A nanobody against a GrpB family protein

The surface this nanobody covers on its target, a GrpB family protein from Alphaproteobacteria, is built mostly of helices, with loops alongside, and mixes charged side chains with hydrophobic ones. None of the binders here has been made or assayed, so every structure and every effect on binding is a computed prediction.

Target sequence: MKVIRPHDPRWKELFTVEAQSLRAQLGQTALQIEHIGSTAIPNILAKPIIDIVVEAASLEDLEAQTPAMVKIGYESRGEHGIPGRRYFKKRRDGSGVGYHVHSFARGSTHIVRHVQFRDFLLLEPDVAQEYSALKQTLASSTGVLVDDYVQRKSEFVGRVQRLASLRFSEAAE

Starting nanobody: QVQLQESGGGLVQAGGSLRLSCAASGNIDSLNYMGWYRQAPGKEREFVAAITSSGITKYADSVKGRFTISRDNAKNTVYLQMNSLKPEDTAVYYCASGSGLYWGQGTQVTVSS

Co-folded model of the target and the binder:
């Protein structure tokens, strides 16, 4: 069972090693390989899951990724609820770190959204701490309070996504 | 493991300009954030500017409009262009990554009246 943990600086190192493995297998068909999600944000609570987004050079390259990913130990999960995604999971033995890869074709708004969410929280540590506090509260909640905190977390994520989009729009001007 | 090396500091007269550089090496694929902090004598270290791998930025109010942070991903280098320098900008400037996880050794900037 994976529970939330304090930030572990070695998660960045584990991502780096895994990104090298992904690059070696995918080559130039992977335009971007990015560490996303909570383990990419210092000083906040996270489950020990390295979330990775991969931008495939084309739709054809995206659809051809599965054999390469299986070769390096990933289980393919298809779209798993997000159209245009190829989702892959890998575990380490015991209480180690899990890896989740979210692959999309070049130009996908899902890539932009994941990266913008991460980068906003990197620039706004107080907002990142609000997120961490909500995760802690949800993790310690039981009974009737769980649904309330799930809703609050969802509303927080939506708000941050909107703020991040605005920040990126202002930077583009 | 990431190593950060600052350069470009020095002595400059008020109103002048300097450009600081921070070169990163090591496990740099994981660098999503690079920033500048400074510490004046007798003061606590303070945030100056930051840039993410996607290019969005943040500035301290005290430097907004005068300083510009930029990033050359091909060179794994972040720059801080400092214009209209004031004596109050005198400090050791530190490059940082990972929201303070990795730090450089610092470079001295001295702005004379």
């Amino acid at each position: 069972m994976k529970v939330i943990r304090p930030h572990d600086p070695r998660w960045k190192e584990l991502f780096t090693v895994e990104a090298q493995s992904l690059r070696a297998q995918l080559g130039q068909t992977a335009l971007q390989i990015e560490h996303i999600g909570s383990t990419a944000i210092p000083n906040i609570l996270a489950k020990p899951i390295i979330d990775i987004v991969v931008e495939a050079a084309s739709l054809e390259d995206l659809e051809a990724q599965t054999p390469a990913m299986v070769k390096i130990g990933y289980e393919s999960r298809g779209e798993h609820g997000i159209p245009g995604r190829r989702y892959f999971k890998k575990r380490r033995d015991g209480s180690g770190v899990g890896y989740h890869v979210h692959s999309f074709a070049r130009g996908s708004t899902h890539i932009v959204r994941h990266v913008q969410f991460r980068d906003f929280l990197l620039l706004e540590p107080d907002v990142a701490q609000e997120y961490s506090a909500l995760k802690q509260t949800l993790a310690s909640s039981t009974g009737v309070l769980v649904d309330d905190y799930v809703q609050r977390k969802s509303e927080f994520v939506g708000r941050v996504q909107r703020l991040a989009s605005l920040r990126f729009s202002e930077a583009a001007e | 493991q990431v190593q950060l090396q600052e350069s470009g500091g020095g002595l400059v007269q008020a109103g002048g300009s300097l450009r600081l550089s921070c070169a990163a090496s090591g496990n740099i694929d994981s660098l999503n954030y690079m920033g500048w902090y400074r510490q004046a004598p007798g003061k606590e270290r303070e945030f100056v500017a930051a840039i993410t791998s996607s290019g969005i930025t943040k500035y301290a109010d005290s430097v907004k409009g005068r300083f510009t942070i930029s990033r050359d991903n091909a060179k794994n280098t972040v720059y801080l262009q400092m214009n209209s320098l004031k004596p109050e900008d005198t400090a050791v400037y530190y490059c940082a990554s990972g929201s303070g996880l990795y730090w450089g050794q610092g470079t001295q900037v001295t702005v004379s009246s």

Residues are numbered sequentially along each chain, without an antibody numbering scheme. In the starting model, the binder's CDR2 loop lies along the target's Arg118, Asp119, Leu123 and Glu124 and reaches Arg167 and Phe168. CDR1 meets the target's Lys12, Thr16, Arg118, Leu122 and Leu123, and CDR3 rests against its Pro9 and Pro42. Each design makes substitutions in the parent sequence, meaning the best one so far, and is compared with it.

1. Does Y33T + T52M affect how the nanobody binds the target? Result: It seems to, as predicted binding weakens sharply. In the parent, the binder's Tyr33 in CDR1 packs against the target's Leu122 and Leu123, while its Thr52 in CDR2 hydrogen-bonds to Asp119 and touches Leu123. The new design has no reliable bound structure. Threonine probably cannot cover the leucines as a ring does, and methionine trades a hydroxyl for a longer chain, but either substitution could be responsible.

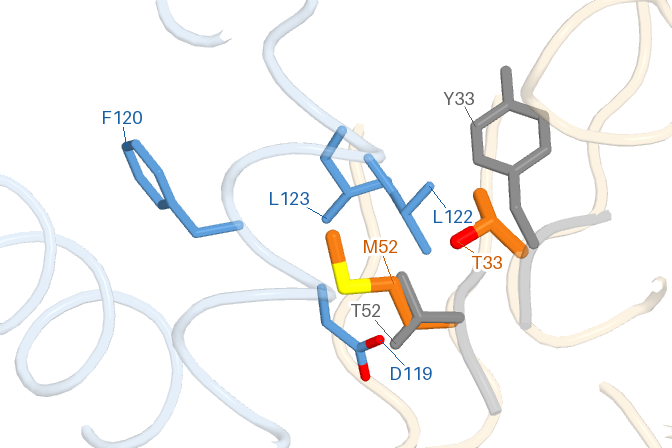
Y33T + T52M laid onto the parent's pose near the target's Asp119, Leu122 and Leu123, with old side chains in gray, new ones in orange and target residues in blue. These views use one predicted model apiece and draw its polar contacts as dashes; some don't hold up in repeat predictions, and the text doesn't count them.

2. Would S54Y + Y102V disrupt binding? Result: Yes, the prediction is for severe disruption. The binder's Ser54 in CDR2 hydrogen-bonds to the target's Asp119 and sits against Phe168, whereas Tyr102 in CDR3 makes no consistent contact. With both replaced, the model finds no convincing placement. A tyrosine may be too large for the serine's spot, though the valine could also matter by altering how CDR3 is supported.

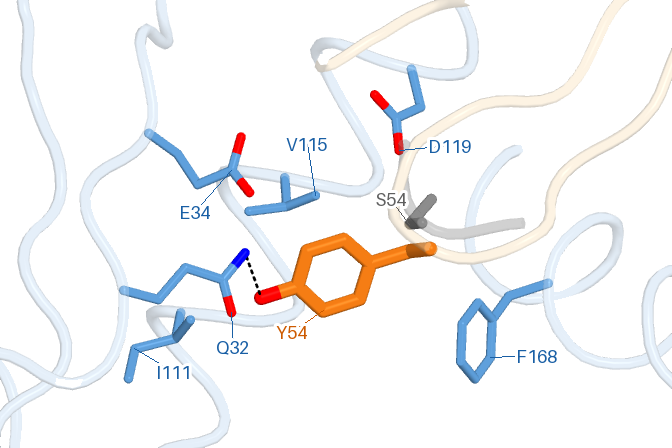
S54Y, with the target's Val115, Asp119 and Phe168 among the residues shown.

3. Would Y33W leave the nanobody binding any differently from the parent sequence? Result: Yes, it is expected to bind far more weakly. The tyrosine's packing on the target's Leu122 and Leu123 gives way to a complex too uncertain to interpret. Tryptophan is aromatic too, so a ring alone is evidently not enough. The likely inference is that this patch suits the size and shape of tyrosine.

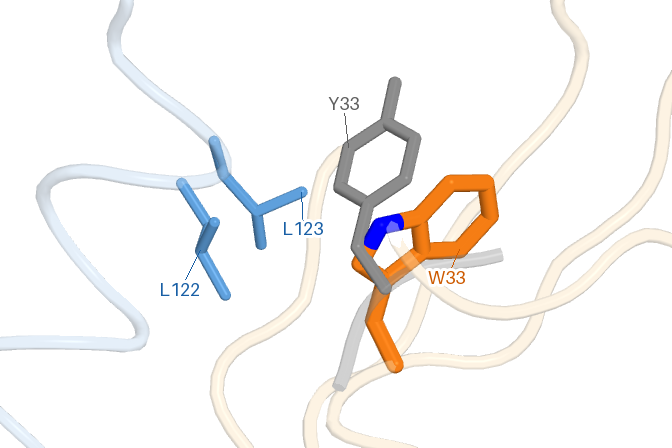
Y33W beside the target's Leu122 and Leu123.

4. Would the nanobody bind better or worse after S54D? Result: Much worse, according to the model. No trustworthy pose remains, but the parent suggests a reason. Its serine donates a hydrogen bond to the target's Asp119, which a charged aspartate cannot do, and the substitution would also bring negative charges together.

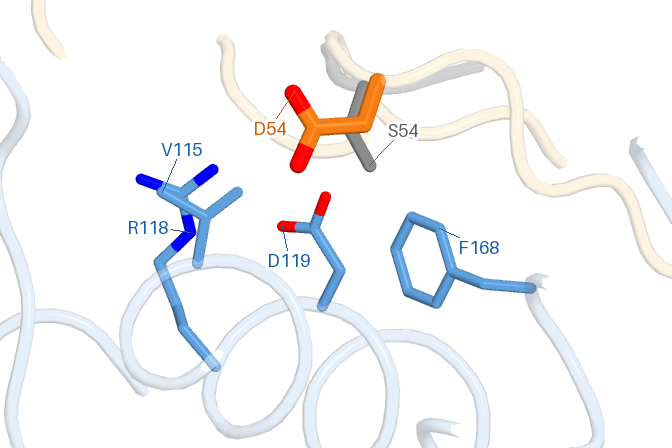
S54D laid onto the parent's pose, near the target's Val115, Arg118, Asp119 and Phe168.

5. Does S54D + L101I make a difference to binding? Result: It appears to, with a large predicted loss. The binder's Leu101 in CDR3 lies against the target's Pro9 in the parent, and isoleucine keeps its hydrophobic character while moving the branch point. Again the complex cannot be modelled with confidence. Since S54D does comparable damage alone, we learn only that L101I does not rescue it.

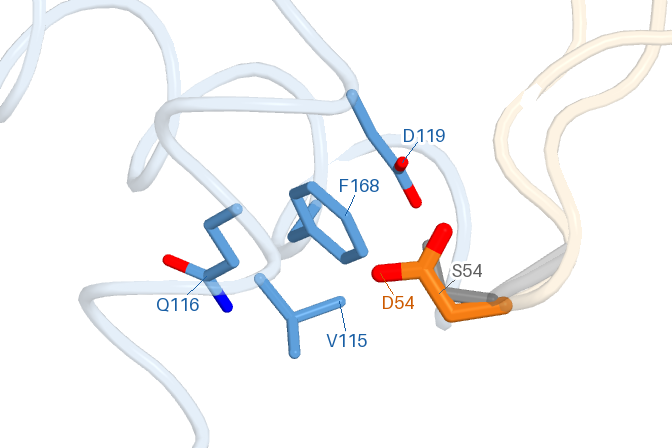
S54D laid onto the parent's pose, with the target's Val115, Gln116, Asp119 and Phe168.

6. Would G98D disrupt binding to the target? Result: No, it is predicted to enhance binding. The binder's Gly98 in CDR3 only grazes the target's Pro42, but aspartate packs against the target's Lys12 and forms a salt bridge with it. Backbone hydrogen bonds also appear from the binder's Gln1 to the target's Glu13 and from the binder's Ser30 to Lys12. Giving that lysine an oppositely charged partner plausibly steadies this side of the interface. G98D joins the parent sequence.

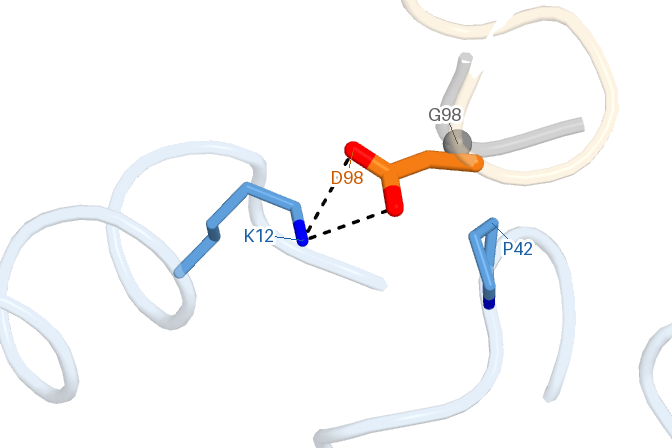
G98D with the target's Lys12 and Pro42.

7. Would S99G leave binding any different from that of the new parent? Result: Yes, the modelled binding is far weaker. The binder's Ser99 in CDR3 only brushes the target's Asn43 and Leu122, yet without its side chain no dependable pose emerges. Such light contacts do not explain so large a loss. One possibility is that glycine, next to the binder's existing Gly100, leaves the loop too flexible.

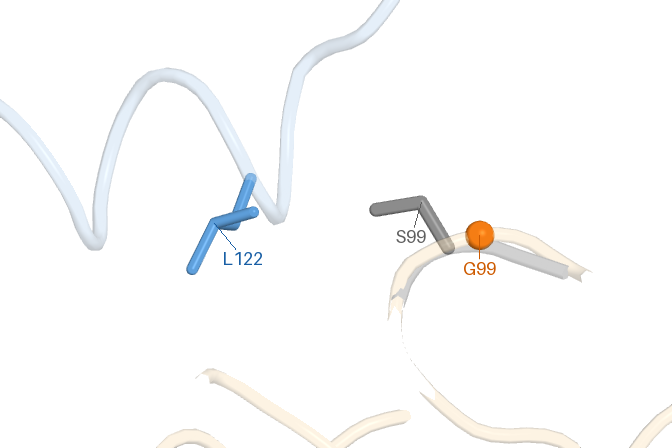
S99G laid onto the parent's pose, near the target's Leu122.

8. Is binding better or worse after A50G + D98R? Result: Far worse, by prediction. The binder's Ala50 in CDR2 has only a glancing contact with the target's Leu123, while its Asp98 holds the salt bridge to Lys12. The variant's position on the target is unresolved. Arginine would set a positive charge beside the lysine, which is an attractive explanation, but the glycine may contribute by loosening CDR2.

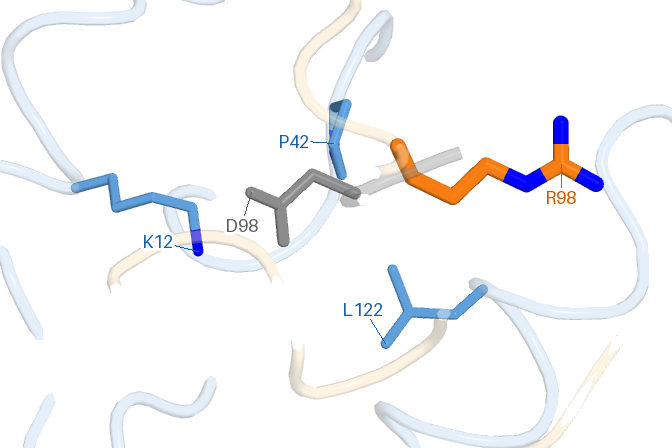
D98R laid onto the parent's pose, with the target's Lys12, Pro42 and Leu122.

9. Does D29K + S30G affect how the nanobody holds the target? Result: It seems to, and the computed binding falls steeply. In the parent's CDR1, Asp29 rests on the target's Thr16, and Ser30 hydrogen-bonds to Lys12 and packs against Phe15. The pair of substitutions yields no credible complex. Glycine removes the serine's hydroxyl and lysine adds positive charge to a loop that faces Lys12, so both are suspects.

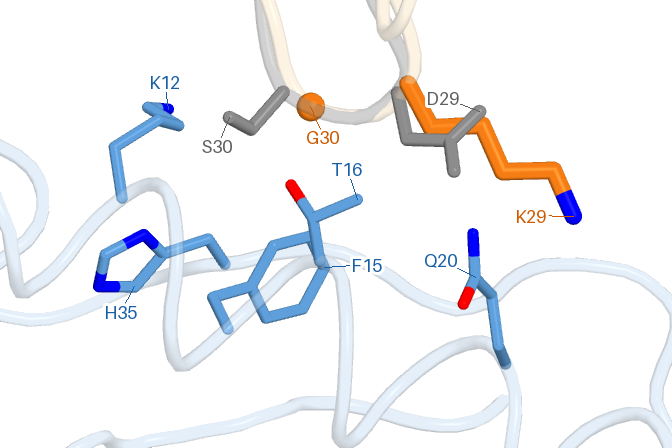
D29K + S30G with the target's Lys12, Phe15, Thr16, Gln20 and His35.

10. Would I56V disrupt binding? Result: Yes, it is predicted to do so badly. The binder's Ile56 in CDR2 nestles among the target's Asp119, Leu123, Arg167 and Phe168, and with valine the model cannot settle on a pose. Valine is shorter by just a methyl group. This suggests that the position needs enough hydrophobic bulk to span the space between those residues.

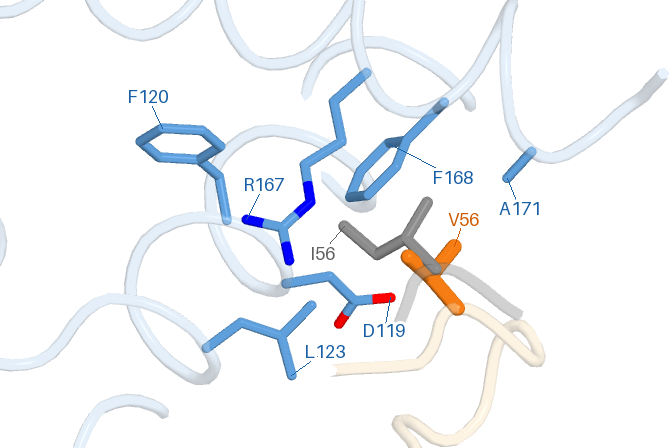
I56V laid out with the target's Asp119, Leu123, Arg167 and Phe168 among the surrounding residues.

11. Would T52P leave the nanobody binding any differently? Result: Yes, more weakly in the prediction. Proline still packs on the target's Asp119 and Leu123 but loses the threonine's hydrogen bond to Asp119. The binder's Tyr33 also leaves Leu123, and the backbone bonds from its Gln1 and Ser30 disappear. In exchange, the binder's Asn27 hydrogen-bonds to the backbone of the target's Thr16 and touches Gln20, and its Asp29 forms a salt bridge with Arg23. Changes this widespread suggest that proline shifts how the nanobody sits, so the missing hydroxyl need not be the cause.

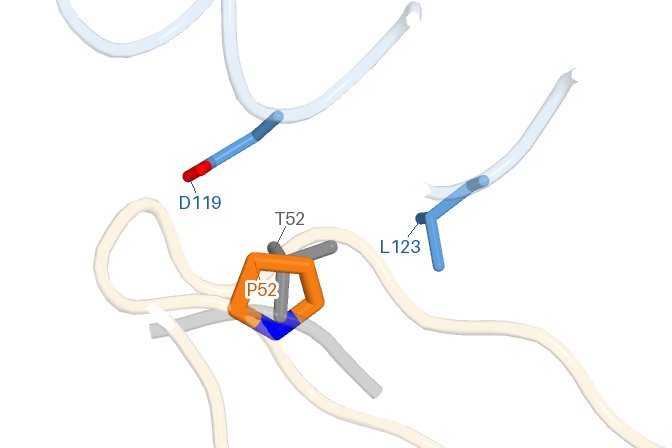
T52P against the target's Asp119 and Leu123.

12. Would the nanobody bind better or worse after D29F + S99V? Result: Better, the model predicts. Where the binder's Asp29 touches the target's Thr16, phenylalanine lies against Phe15 and Ala19 on the same helix. In CDR3, valine replaces the serine's faint contacts with packing on the target's Pro42. Both substitutions put nonpolar side chains on nonpolar surface, which probably explains the gain, although neither is tested alone. Both pass into the parent sequence.

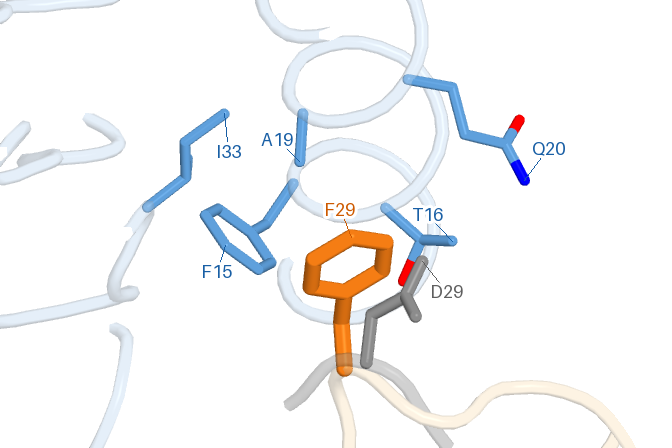
D29F with the target's Phe15, Thr16, Ala19, Gln20 and Ile33.

13. Does S53P + S54P alter binding? Result: It appears to, with a drastic predicted weakening. The binder's Ser53 hydrogen-bonds to the target's Arg118, and its Ser54 bonds to Asp119 through both side chain and backbone. No reliable pose survives the change. Proline has neither a hydroxyl nor a backbone NH to donate, and consecutive prolines may also distort the CDR2 turn.

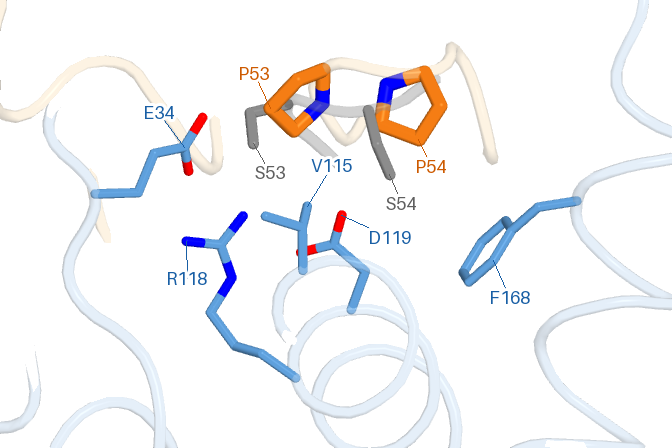
S53P + S54P near the target's Val115, Arg118, Asp119 and Phe168.

14. Would N32F disrupt binding to the target? Result: Yes, a large drop is predicted. The binder's Asn32 in CDR1 packs on the target's Arg118, and phenylalanine keeps that contact while adding His35, so the contacts alone do not account for the loss. Asparagine does hydrogen-bond to Arg118 in the starting model, and perhaps this polar spot is a poor home for a bulky ring.

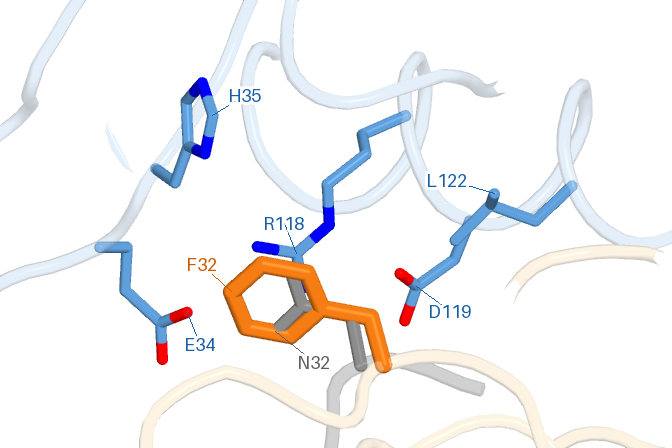
N32F with the target's His35 and Arg118, and nearby Glu34, Asp119 and Leu122.

15. Would D98E leave binding any different from that of the parent sequence? Result: Yes, it is expected to be stronger. Glutamate keeps both the packing and the salt bridge with the target's Lys12, and the visible changes are in CDR1. The binder's Asn27 leaves the target's Thr16 to hydrogen-bond with Gln20, its Phe29 gains contact with Thr16 and Gln20, and its Ser30 stops packing on Lys12. The longer acid may preserve the charge pair while letting CDR1 settle more snugly along the helix. D98E is carried into the parent sequence.

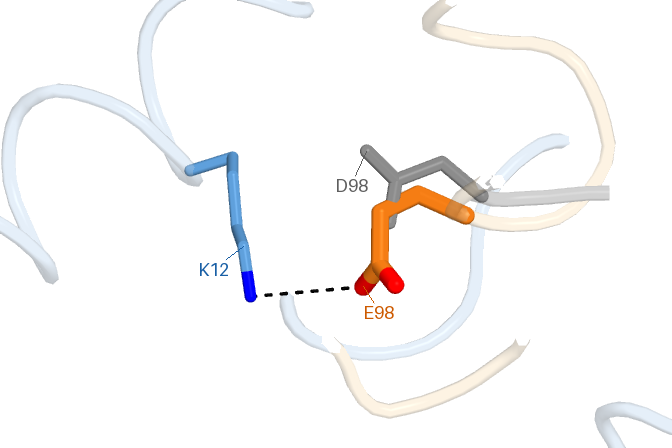
D98E beside the target's Lys12.

16. Would the nanobody bind better or worse after T52V + I56W? Result: Neither, as predicted binding is about the same. At the binder's position 52, valine gives up the hydrogen bond to the target's Asp119 but keeps the packing and adds Leu122. At position 56, tryptophan retains the target's Leu123 and Phe168, leaves Asp119, and reaches Arg167 and Ala171. Added packing may offset the lost bond, though the separate effects are unknown. The parent sequence is retained.

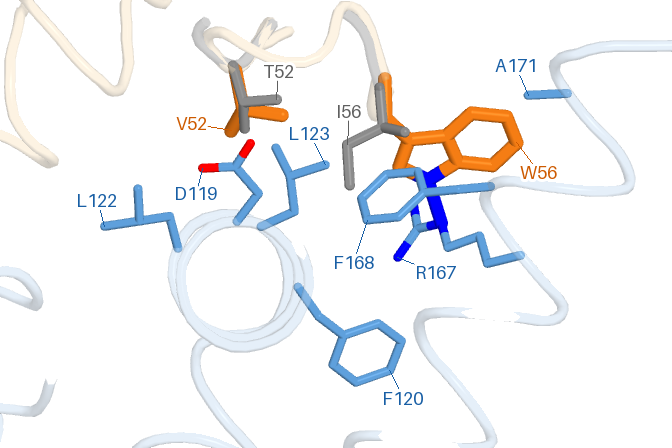
T52V + I56W with the target's Asp119, Leu122, Leu123, Arg167, Phe168 and Ala171.

The best sequence overall is design 15, which differs from the start by D29F + G98E + S99V. It is predicted to bind far better than the starting nanobody, and its interface is modelled with confidence.

Final sequence: QVQLQESGGGLVQAGGSLRLSCAASGNIFSLNYMGWYRQAPGKEREFVAAITSSGITKYADSVKGRFTISRDNAKNTVYLQMNSLKPEDTAVYYCASEVGLYWGQGTQVTVSS

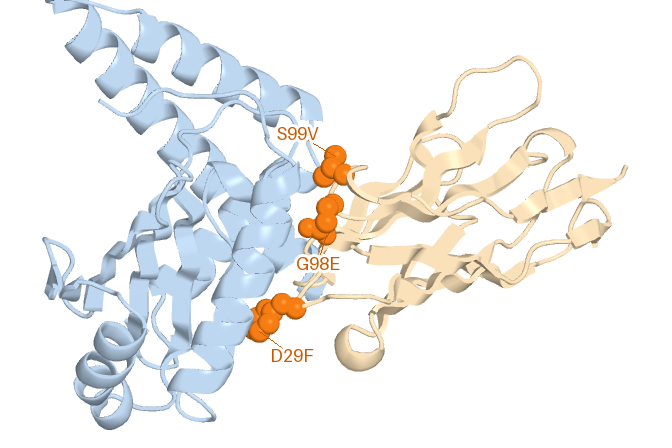
The whole final complex, with the target in pale blue, the binder in pale orange and the side chains that differ from the start as orange spheres.

What does this target want from a binder? Around the target's Arg118 and Asp119, the predictions favor small polar side chains that can hydrogen-bond, supplied by the binder's Asn32, Thr52, Ser53 and Ser54. They favor Tyr33 over the target's Leu122 and Leu123, and a hydrophobic residue at least as large as isoleucine at position 56, against Leu123 and Phe168. The binder's Lys58 pairs with the target's Glu124 in both the starting and final models, although it is never varied.

The predicted gains come from CDR1 and CDR3. An acid at binder position 98, preferably glutamate, suits the target's Lys12. Phenylalanine at 29 and valine at 99 are favored as a pair, the ring lying on the target's Phe15, Thr16, Ala19, Gln20 and Ile33, and the valine on Pro42 and Leu122.

Among single substitutions, the predictions argue against phenylalanine at binder position 32, tryptophan at 33, proline at 52, aspartate at 54, valine at 56 and glycine at 99. They also disfavor the designs with positive charge at 29 or 98, or with tyrosine or proline at 54, though each of those carries another substitution that may share the blame.